The target is an iron transporter from Campylobacterales, possibly a single domain of it.

Target sequence: MVTLADLKAGESVKIINVKADKDLKQRLGSFGVRKNSIVKVVNHSIAKSTIEIEVATTKIALRAQEAKEIEVEAL

Starting nanobody, numbered sequentially along the chain: EVQLVESGGGLVQTGGSLRLSCTASGSISNVKFMGWYRQVPGTQYELVAGILSRGRLFYEDSVKGRFTISRDNAKNTLYLQMNSLKPEDTGMYYCAGDFPGLPSISWGQGTQVTVSS

This is the structural model for those sequences.
């Protein structure tokens, strides 16, 4: 299973499942990160364990452990 | 950078039809993704329809069977045929595309669609 945490900067994918707990899932949903959303990885910092993504017009940063909870598929 | 310009919006009665066009300033033949989003005031952007890799199509559940996305690569234009329109389809419609070599998804400025009851 491929997750957001497995992606490199410049990659775009479709979200197929958000496995996060209720609170994180609700927060992600408020930014538009939900099933069938298209996201583009803007930056992936291994050293900081963070992934910055673009969803619609919004850029958000996720911790790598949060991104592991978001299953994706290639476009 | 690639500029996207939407057109075709307007005021229409329930049950009516509109055809949106989105013309790109560059080639759309190699886009990773191109699609239509809408924003209803007070809500977030919602992906309505998209053309994905290998021509795979995506439609949001509420528009399946009513909307048809298509493109004309020779004209660098993406289309959205909207039939059987409902008041809940009212919103600002944006064209968006993920063009190779660009750091961010490209967005148009939007075209207003208003469906009266």
């Amino acid at each position: 299973m491929v997750t957001l945490a497995d992606l490199k900067a410049g990659e775009s994918v479709k979200i197929i499942n958000v496995k996060a707990d209720k609170d994180l899932k609700q927060r992600l949903g408020s930014f538009g990160v939900r099933k069938n959303s298209i996201v583009k990885v803007v930056n992936h910092s291994i050293a900081k364990s963070t992934i910055e993504i673009e969803v619609a017009t919004t850029k958000i940063a996720l911790r790598a452990q949060e991104a592991k909870e978001i299953e994706v598929e290639a476009l | 950078e690639v500029q996207l310009v939407e057109s075709g919006g307007g005021l229409v009665q329930t049950g009516g039809s509109l055809r949106l066009s989105c013309t790109a300033s560059g080639s759309i033949s190699n886009v990773k993704f191109m699609g239509w989003y809408r924003q209803v005031p007070g809500t977030q952007y919602e992906l309505v329809a998209g053309i994905l890799s290998r021509g795979r199509l995506f439609y949001e559940d509420s528009v399946k069977g009513r909307f048809t996305i298509s493109r004309d690569n020779a004209k660098n234009t993406l289309y959205l045929q909207m039939n059987s329109l409902k008041p809940e389809d009212t919103g600002m419609y944006y064209c968006a595309g993920d063009f190779p070599g660009l750091p961010s998804i490209s967005w148009g400025q939007g075209t207003q669609v208003t469906v009266s009851s």

All structures here are computer models, and every effect on binding is predicted from them rather than measured.

## Design 1: positions 52 and 98

Editing the binder from L to W at position 52 in CDR2 and D to Q at position 98 in CDR3 leaves its predicted hold on the target far looser. In the starting design, L52 rests against target L75, while D98 makes a hydrogen bond to target S12 and a salt bridge to target K40.

The edited binder has no reliable modelled pose. Glutamine cannot keep the salt bridge and tryptophan may crowd its site, so either could be responsible. The starting design remains the current lead.

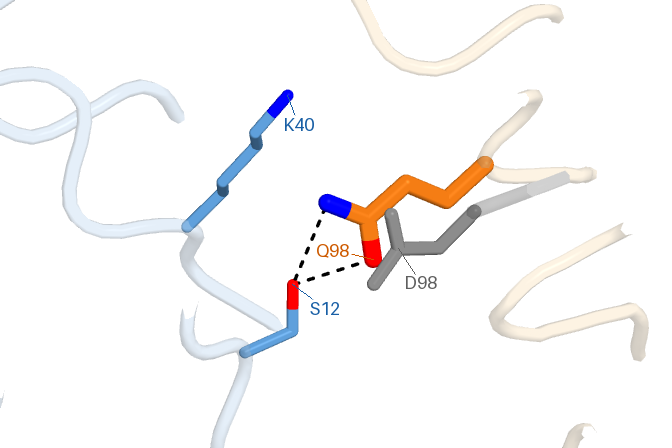
D to Q at position 98 beside target S12 and K40, with the old side chain gray, the new one orange and target residues blue. These views use one predicted model apiece and draw its polar contacts as dashes; some don't hold up in repeat predictions, and the text doesn't count them.

## Design 2: position 105

The single edit I to P at position 105 in CDR3 seems to hurt predicted binding badly, and it is dropped. Binder I105 lies against target K40, and its backbone forms a hydrogen bond with target E54. Proline has no amide hydrogen and restricts the backbone, which could disrupt that pairing, although the new complex is too uncertain to show it.

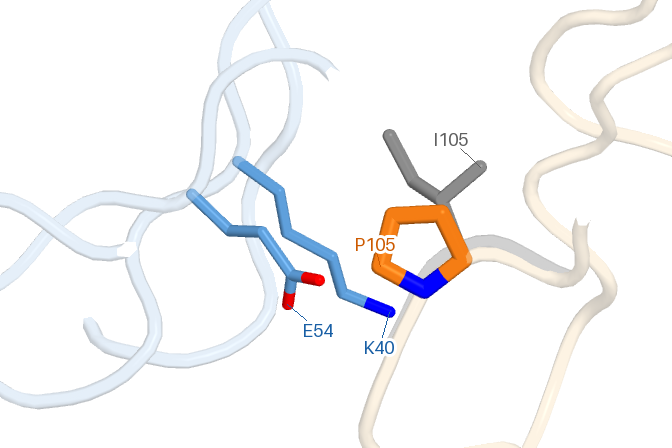
I to P at position 105, with target K40 and E54.

## Design 3: positions 56 and 105

Built into the current lead, R to F at position 56 in CDR2 and I to R at position 105 greatly loosen predicted binding. Binder R56 normally forms a salt bridge with target E73 and a hydrogen bond to the backbone of target A74, and a phenylalanine side chain can do neither. Arginine at 105 would also bring positive charge near target K40. Both are plausible costs, but no dependable pose emerges. Neither edit is kept.

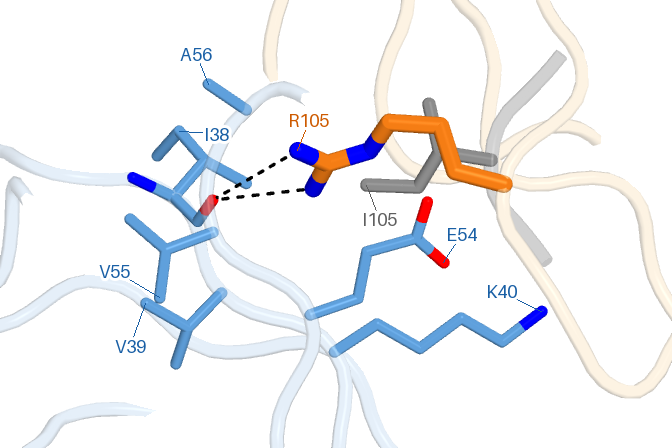
I to R at position 105, with target I38, V39, K40 and E54 among the residues drawn.

## Design 4: positions 52 and 53

With L to H at position 52 and S to P at position 53, the binder is expected to bind much less strongly. In the current lead both CDR2 residues touch target L75, and S53 also hydrogen-bonds to its backbone. Histidine is a more polar partner for that leucine, while proline lacks a hydroxyl and may distort the loop. These remain inferences, since the model cannot place this binder with confidence. The current lead stands.

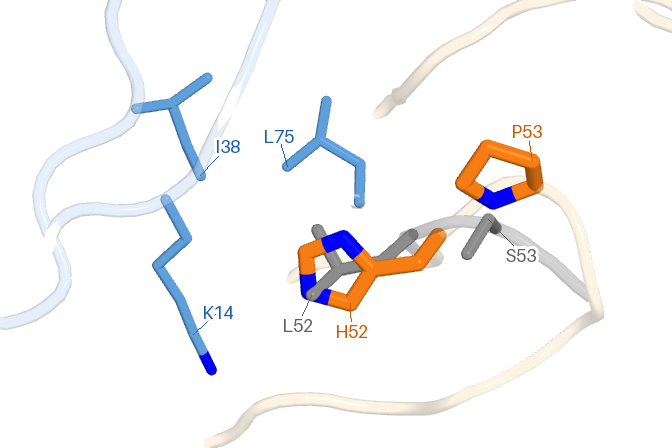
L to H at position 52 and S to P at position 53, near target K14, I38 and L75.

## Design 5: positions 32 and 52

K to R at position 32 in CDR1 and L to I at position 52 leave the predicted hold looser than that of the current lead. Binder K32 starts with a hydrogen bond to the backbone of target G10, and L52 with its contact to target L75. The edits preserve charge and hydrophobicity, so side-chain shape may matter at one or both sites. The new contacts are unresolved, and the pair is set aside.

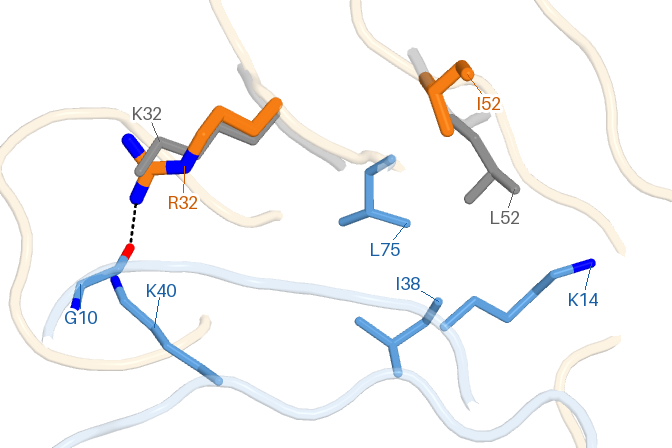
K to R at position 32 and L to I at position 52, amid target G10, K14, I38, K40 and L75.

## Design 6: positions 53 and 104

S to G at position 53 and S to G at position 104 in CDR3 seem not to matter for predicted binding. Binder G53 gives up the hydrogen bond to target L75 and only grazes that residue. Binder S104 merely brushes target K40, E54 and K59, and glycine stays in faint contact with the first two. Neither serine appears essential, and the current lead is unchanged.

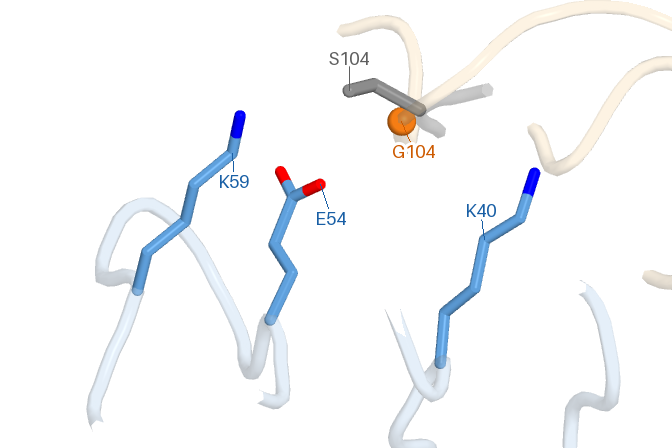
S to G at position 104, with target K40, E54 and K59.

## Design 7: positions 53 and 104

Introduced together, S to V at position 53 and S to W at position 104 roughly preserve predicted binding. Binder V53 still leans on target L75, without the hydrogen bond. Binder W104 reaches target V42 and K59, making fuller contact than serine does. There is evidently room for a large ring here, although the pair brings no net gain and is not carried forward.

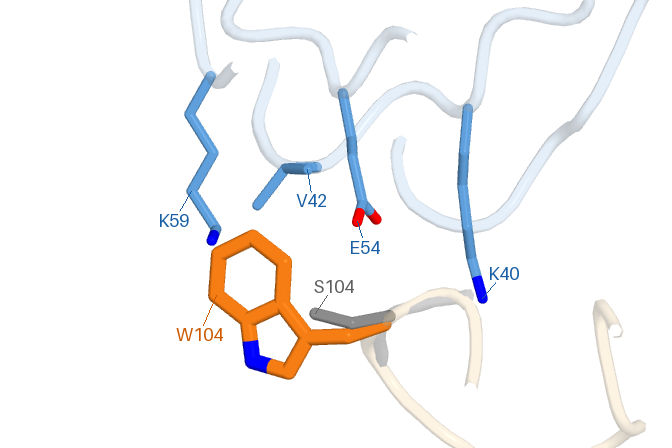
S to W at position 104, with target K40, V42, E54 and K59.

## Design 8: positions 33 and 56

Given F to I at position 33 in CDR1 and R to P at position 56, the binder is predicted to bind far less strongly. Binder F33 covers target I38 in the current lead, and a smaller, branched residue may fit there less well. Proline removes the arginine that pairs with target E73 and could bend CDR2. The resulting pose is uncertain, and both edits are discarded.

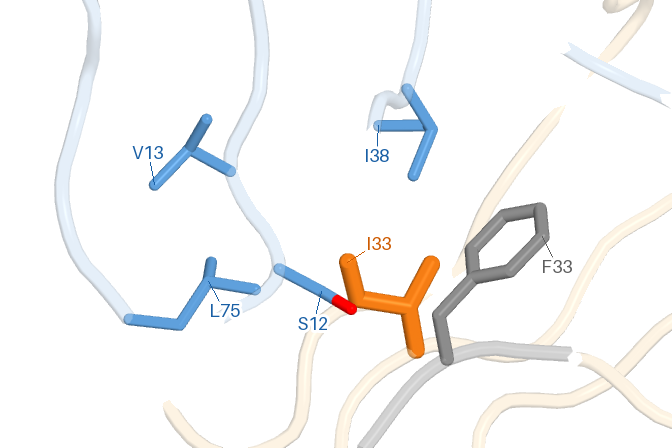
F to I at position 33, near target S12, V13, I38 and L75.

## Design 9: positions 33 and 98

F to V at position 33 and D to G at position 98 appear to harm predicted binding severely. Valine offers target I38 less surface than phenylalanine, and glycine has no side chain to engage target S12 or K40. The model again finds no trustworthy arrangement, so the loss cannot be assigned to either edit. The starting design is still the current lead.

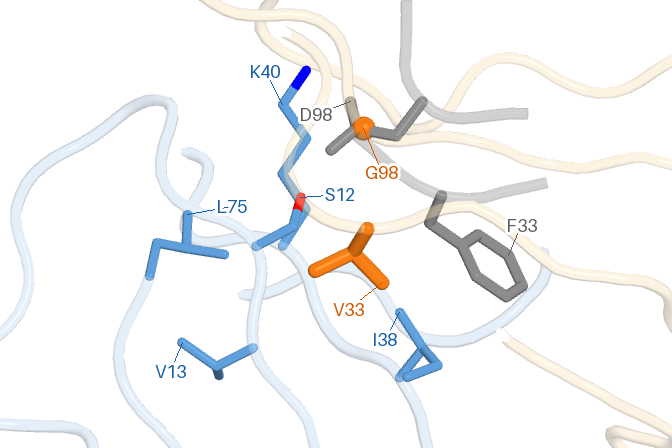
F to V at position 33 and D to G at position 98, with target S12, V13, I38, K40 and L75.

## Design 10: positions 58 and 104

F to M at position 58 in CDR2 and S to F at position 104 make the predicted hold tighter. Binder F58 contacts target N36, whereas the flexible methionine also reaches target K14. Binder F104 settles against target V42, E54 and K59, where the valine and the carbon stretches of the charged side chains can suit a ring.

There are apparent costs. Binder L47 leaves target I38, binder W107 loses its hydrogen bond to the backbone of target A56, and binder R56 sits near the like charge of target K14. The added packing probably outweighs these, though neither edit is tested alone. This design becomes the current lead.

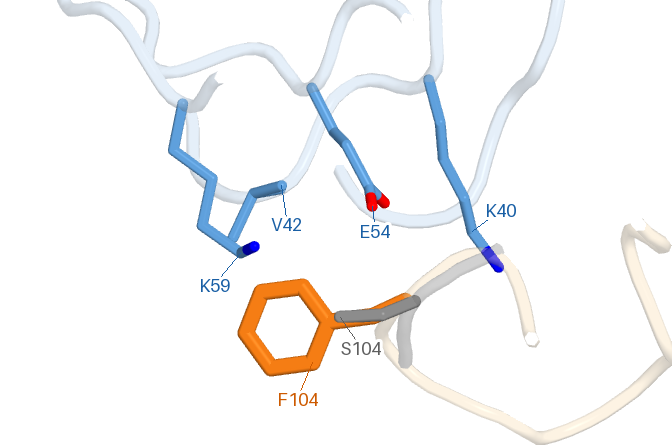
S to F at position 104, with target K40, V42, E54 and K59.

## Design 11: position 105

Added to the current lead, I to F at position 105 tightens predicted binding. Isoleucine here contacts target K40 and E54. Phenylalanine keeps both, along with the backbone hydrogen bond to E54, and extends onto target I38 and V39. Broader nonpolar coverage of this strand likely explains the gain, despite lost packing between binder D98 and target K40 and between binder F104 and target E54. The edit is carried forward.

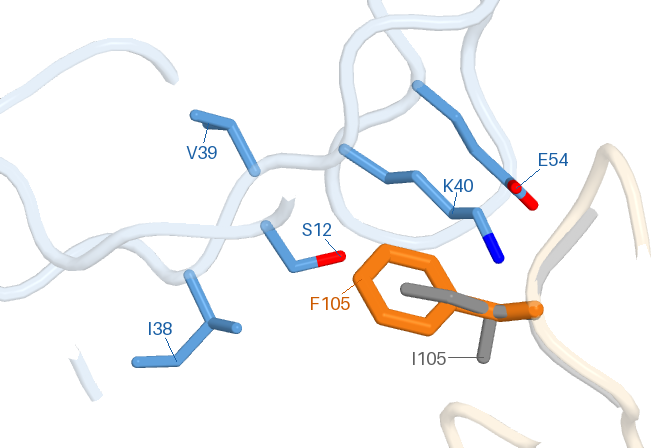
I to F at position 105, with target S12, I38, V39, K40 and E54.

## Design 12: positions 54 and 103

With R to Y at position 54 in CDR2 and P to T at position 103 in CDR3, the binder is expected to bind more strongly. Binder P103 only skims target K40 and V42, while threonine sits against V42. Neither residue at binder position 54 makes a lasting contact, so contacts do not explain any contribution it makes.

Elsewhere, binder F104 regains target E54. Binder R56 leaves target K14 and trades its salt bridge with target E73 for a hydrogen bond to the backbone of target L75. The edits cannot be credited separately, and both join the current lead.

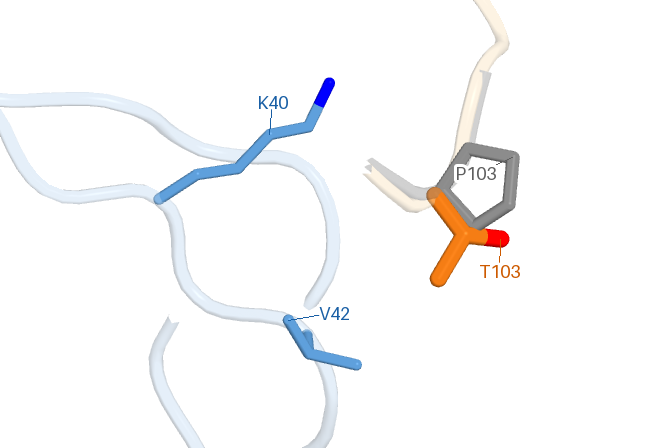
P to T at position 103, with target K40 and V42.

## Design 13: positions 56 and 105

R to Q at position 56 and F to W at position 105 leave the predicted hold far looser. Binder Q56 loses the bond to target L75 and finds no stable partner. Binder W105 retains most of the phenylalanine contacts but misses target V39. Binder T103 also comes off target V42, while gaining a backbone hydrogen bond to target K40. The larger ring may shift CDR3, but losing the arginine could matter as much. Neither edit is kept.

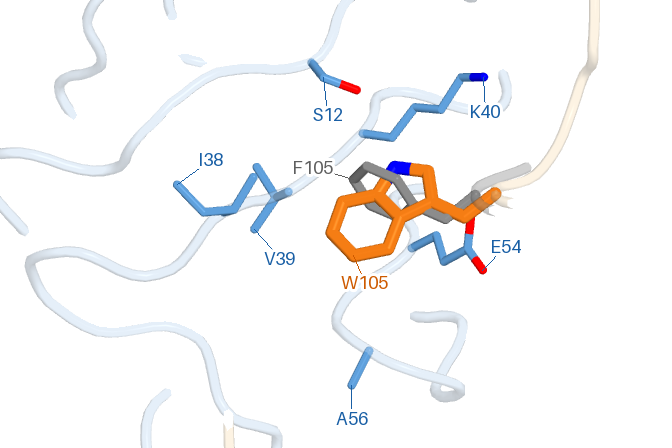
F to W at position 105, with target S12, I38, V39, K40, E54 and A56.

## Design 14: positions 58 and 105

M to N at position 58 and F to L at position 105 seem to weaken predicted binding greatly. In the current lead, M58 spans target K14, N36 and I38, and asparagine replaces that packing with a hydrogen bond to the N36 backbone. Binder L105 keeps target E54 but loses I38, V39 and K40, and binder T103 leaves target V42. A restored salt bridge from binder R56 to target E73 apparently cannot compensate. The current lead stands.

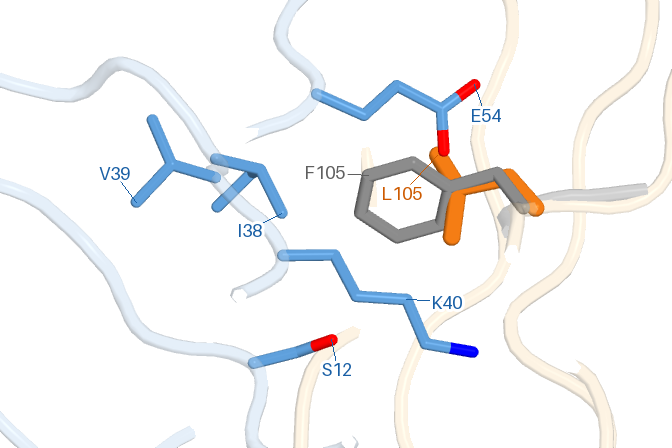
F to L at position 105, with target S12, I38, V39, K40 and E54.

## Design 15: position 105

Made on its own, F to A at position 105 sharply loosens predicted binding. The backbone hydrogen bond to target E54 survives, but all of the ring's packing disappears. Binder Y37, M58 and W107 also lose interactions with target A56, I38 and E54, respectively. This suggests that F105 both grips the target and helps seat other binder residues. Phenylalanine stays.

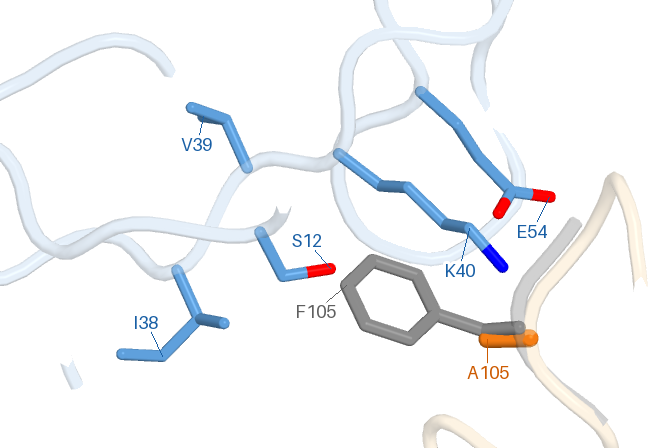
F to A at position 105, with target S12, I38, V39, K40 and E54.

## Design 16: positions 33 and 103

With F to L at position 33 and T to S at position 103, the binder is predicted to bind far less strongly. Binder L33 still touches target I38, but binder M58 and F105 no longer do, and binder R56 loses its bond to target L75. Serine, lacking the methyl group of threonine, scarcely reaches target V42. Either edit could be loosening the fit, and neither is kept.

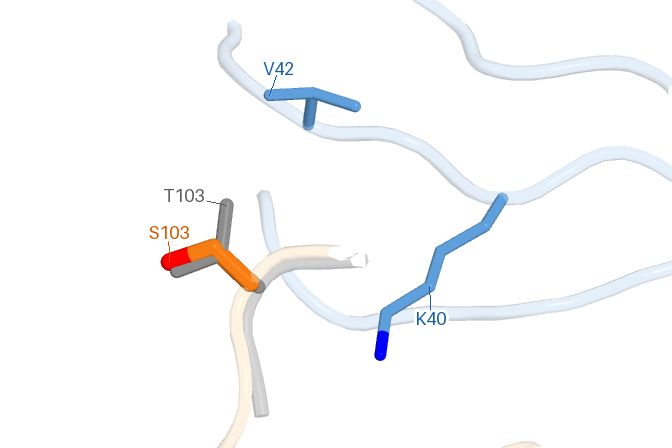
T to S at position 103, with target K40 and V42.

## The resulting binder

Design 12 is the best overall and is predicted to bind far better than the starting nanobody. It carries R to Y at position 54, F to M at position 58, P to T at position 103, S to F at position 104 and I to F at position 105. Its interface is modelled with confidence.

Final sequence: EVQLVESGGGLVQTGGSLRLSCTASGSISNVKFMGWYRQVPGTQYELVAGILSYGRLMYEDSVKGRFTISRDNAKNTLYLQMNSLKPEDTGMYYCAGDFPGLTFFSWGQGTQVTVSS

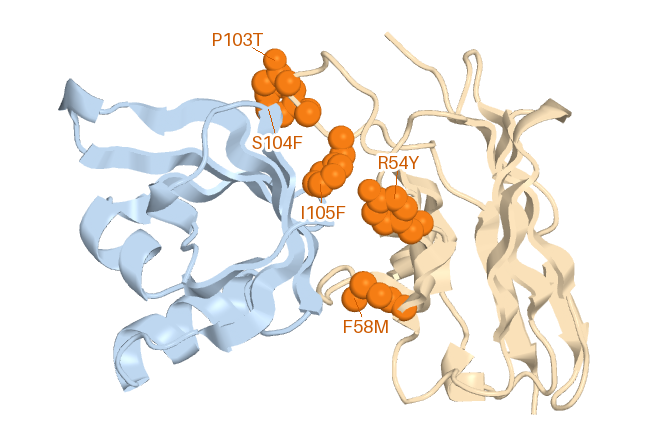
The whole final complex, with the target pale blue, the binder pale orange and side chains that differ from the start as orange spheres.

## What this target wants

The predictions favor nonpolar coverage of the target strand from I38 to V42. The clearest preference is phenylalanine at binder position 105, which outperforms isoleucine and alanine in direct comparisons. Binder F33 and the flexible M58 join it around target I38, while T103 and the aromatic F104 cover target V42, although support for these four comes only from paired edits.

The favored interface also keeps polar anchors: acidic D98 against target S12 and K40, and backbone hydrogen bonds from binder L102 and F105 to target K40 and E54. Binder L52 and R56 engage target L75, with position 53 tolerating glycine or valine. Framework residues Y37, Y45 and W107 cover target A56 and T57, and Q44 bonds to target G29, S30 and R34, but none of these framework positions is tested by an edit.

The predictions argue most directly against proline or alanine at binder position 105. Paired edits also give reason to avoid leucine, tryptophan or arginine there, smaller residues at 33, proline at 53 or 56, and replacement of L52, R56 or D98.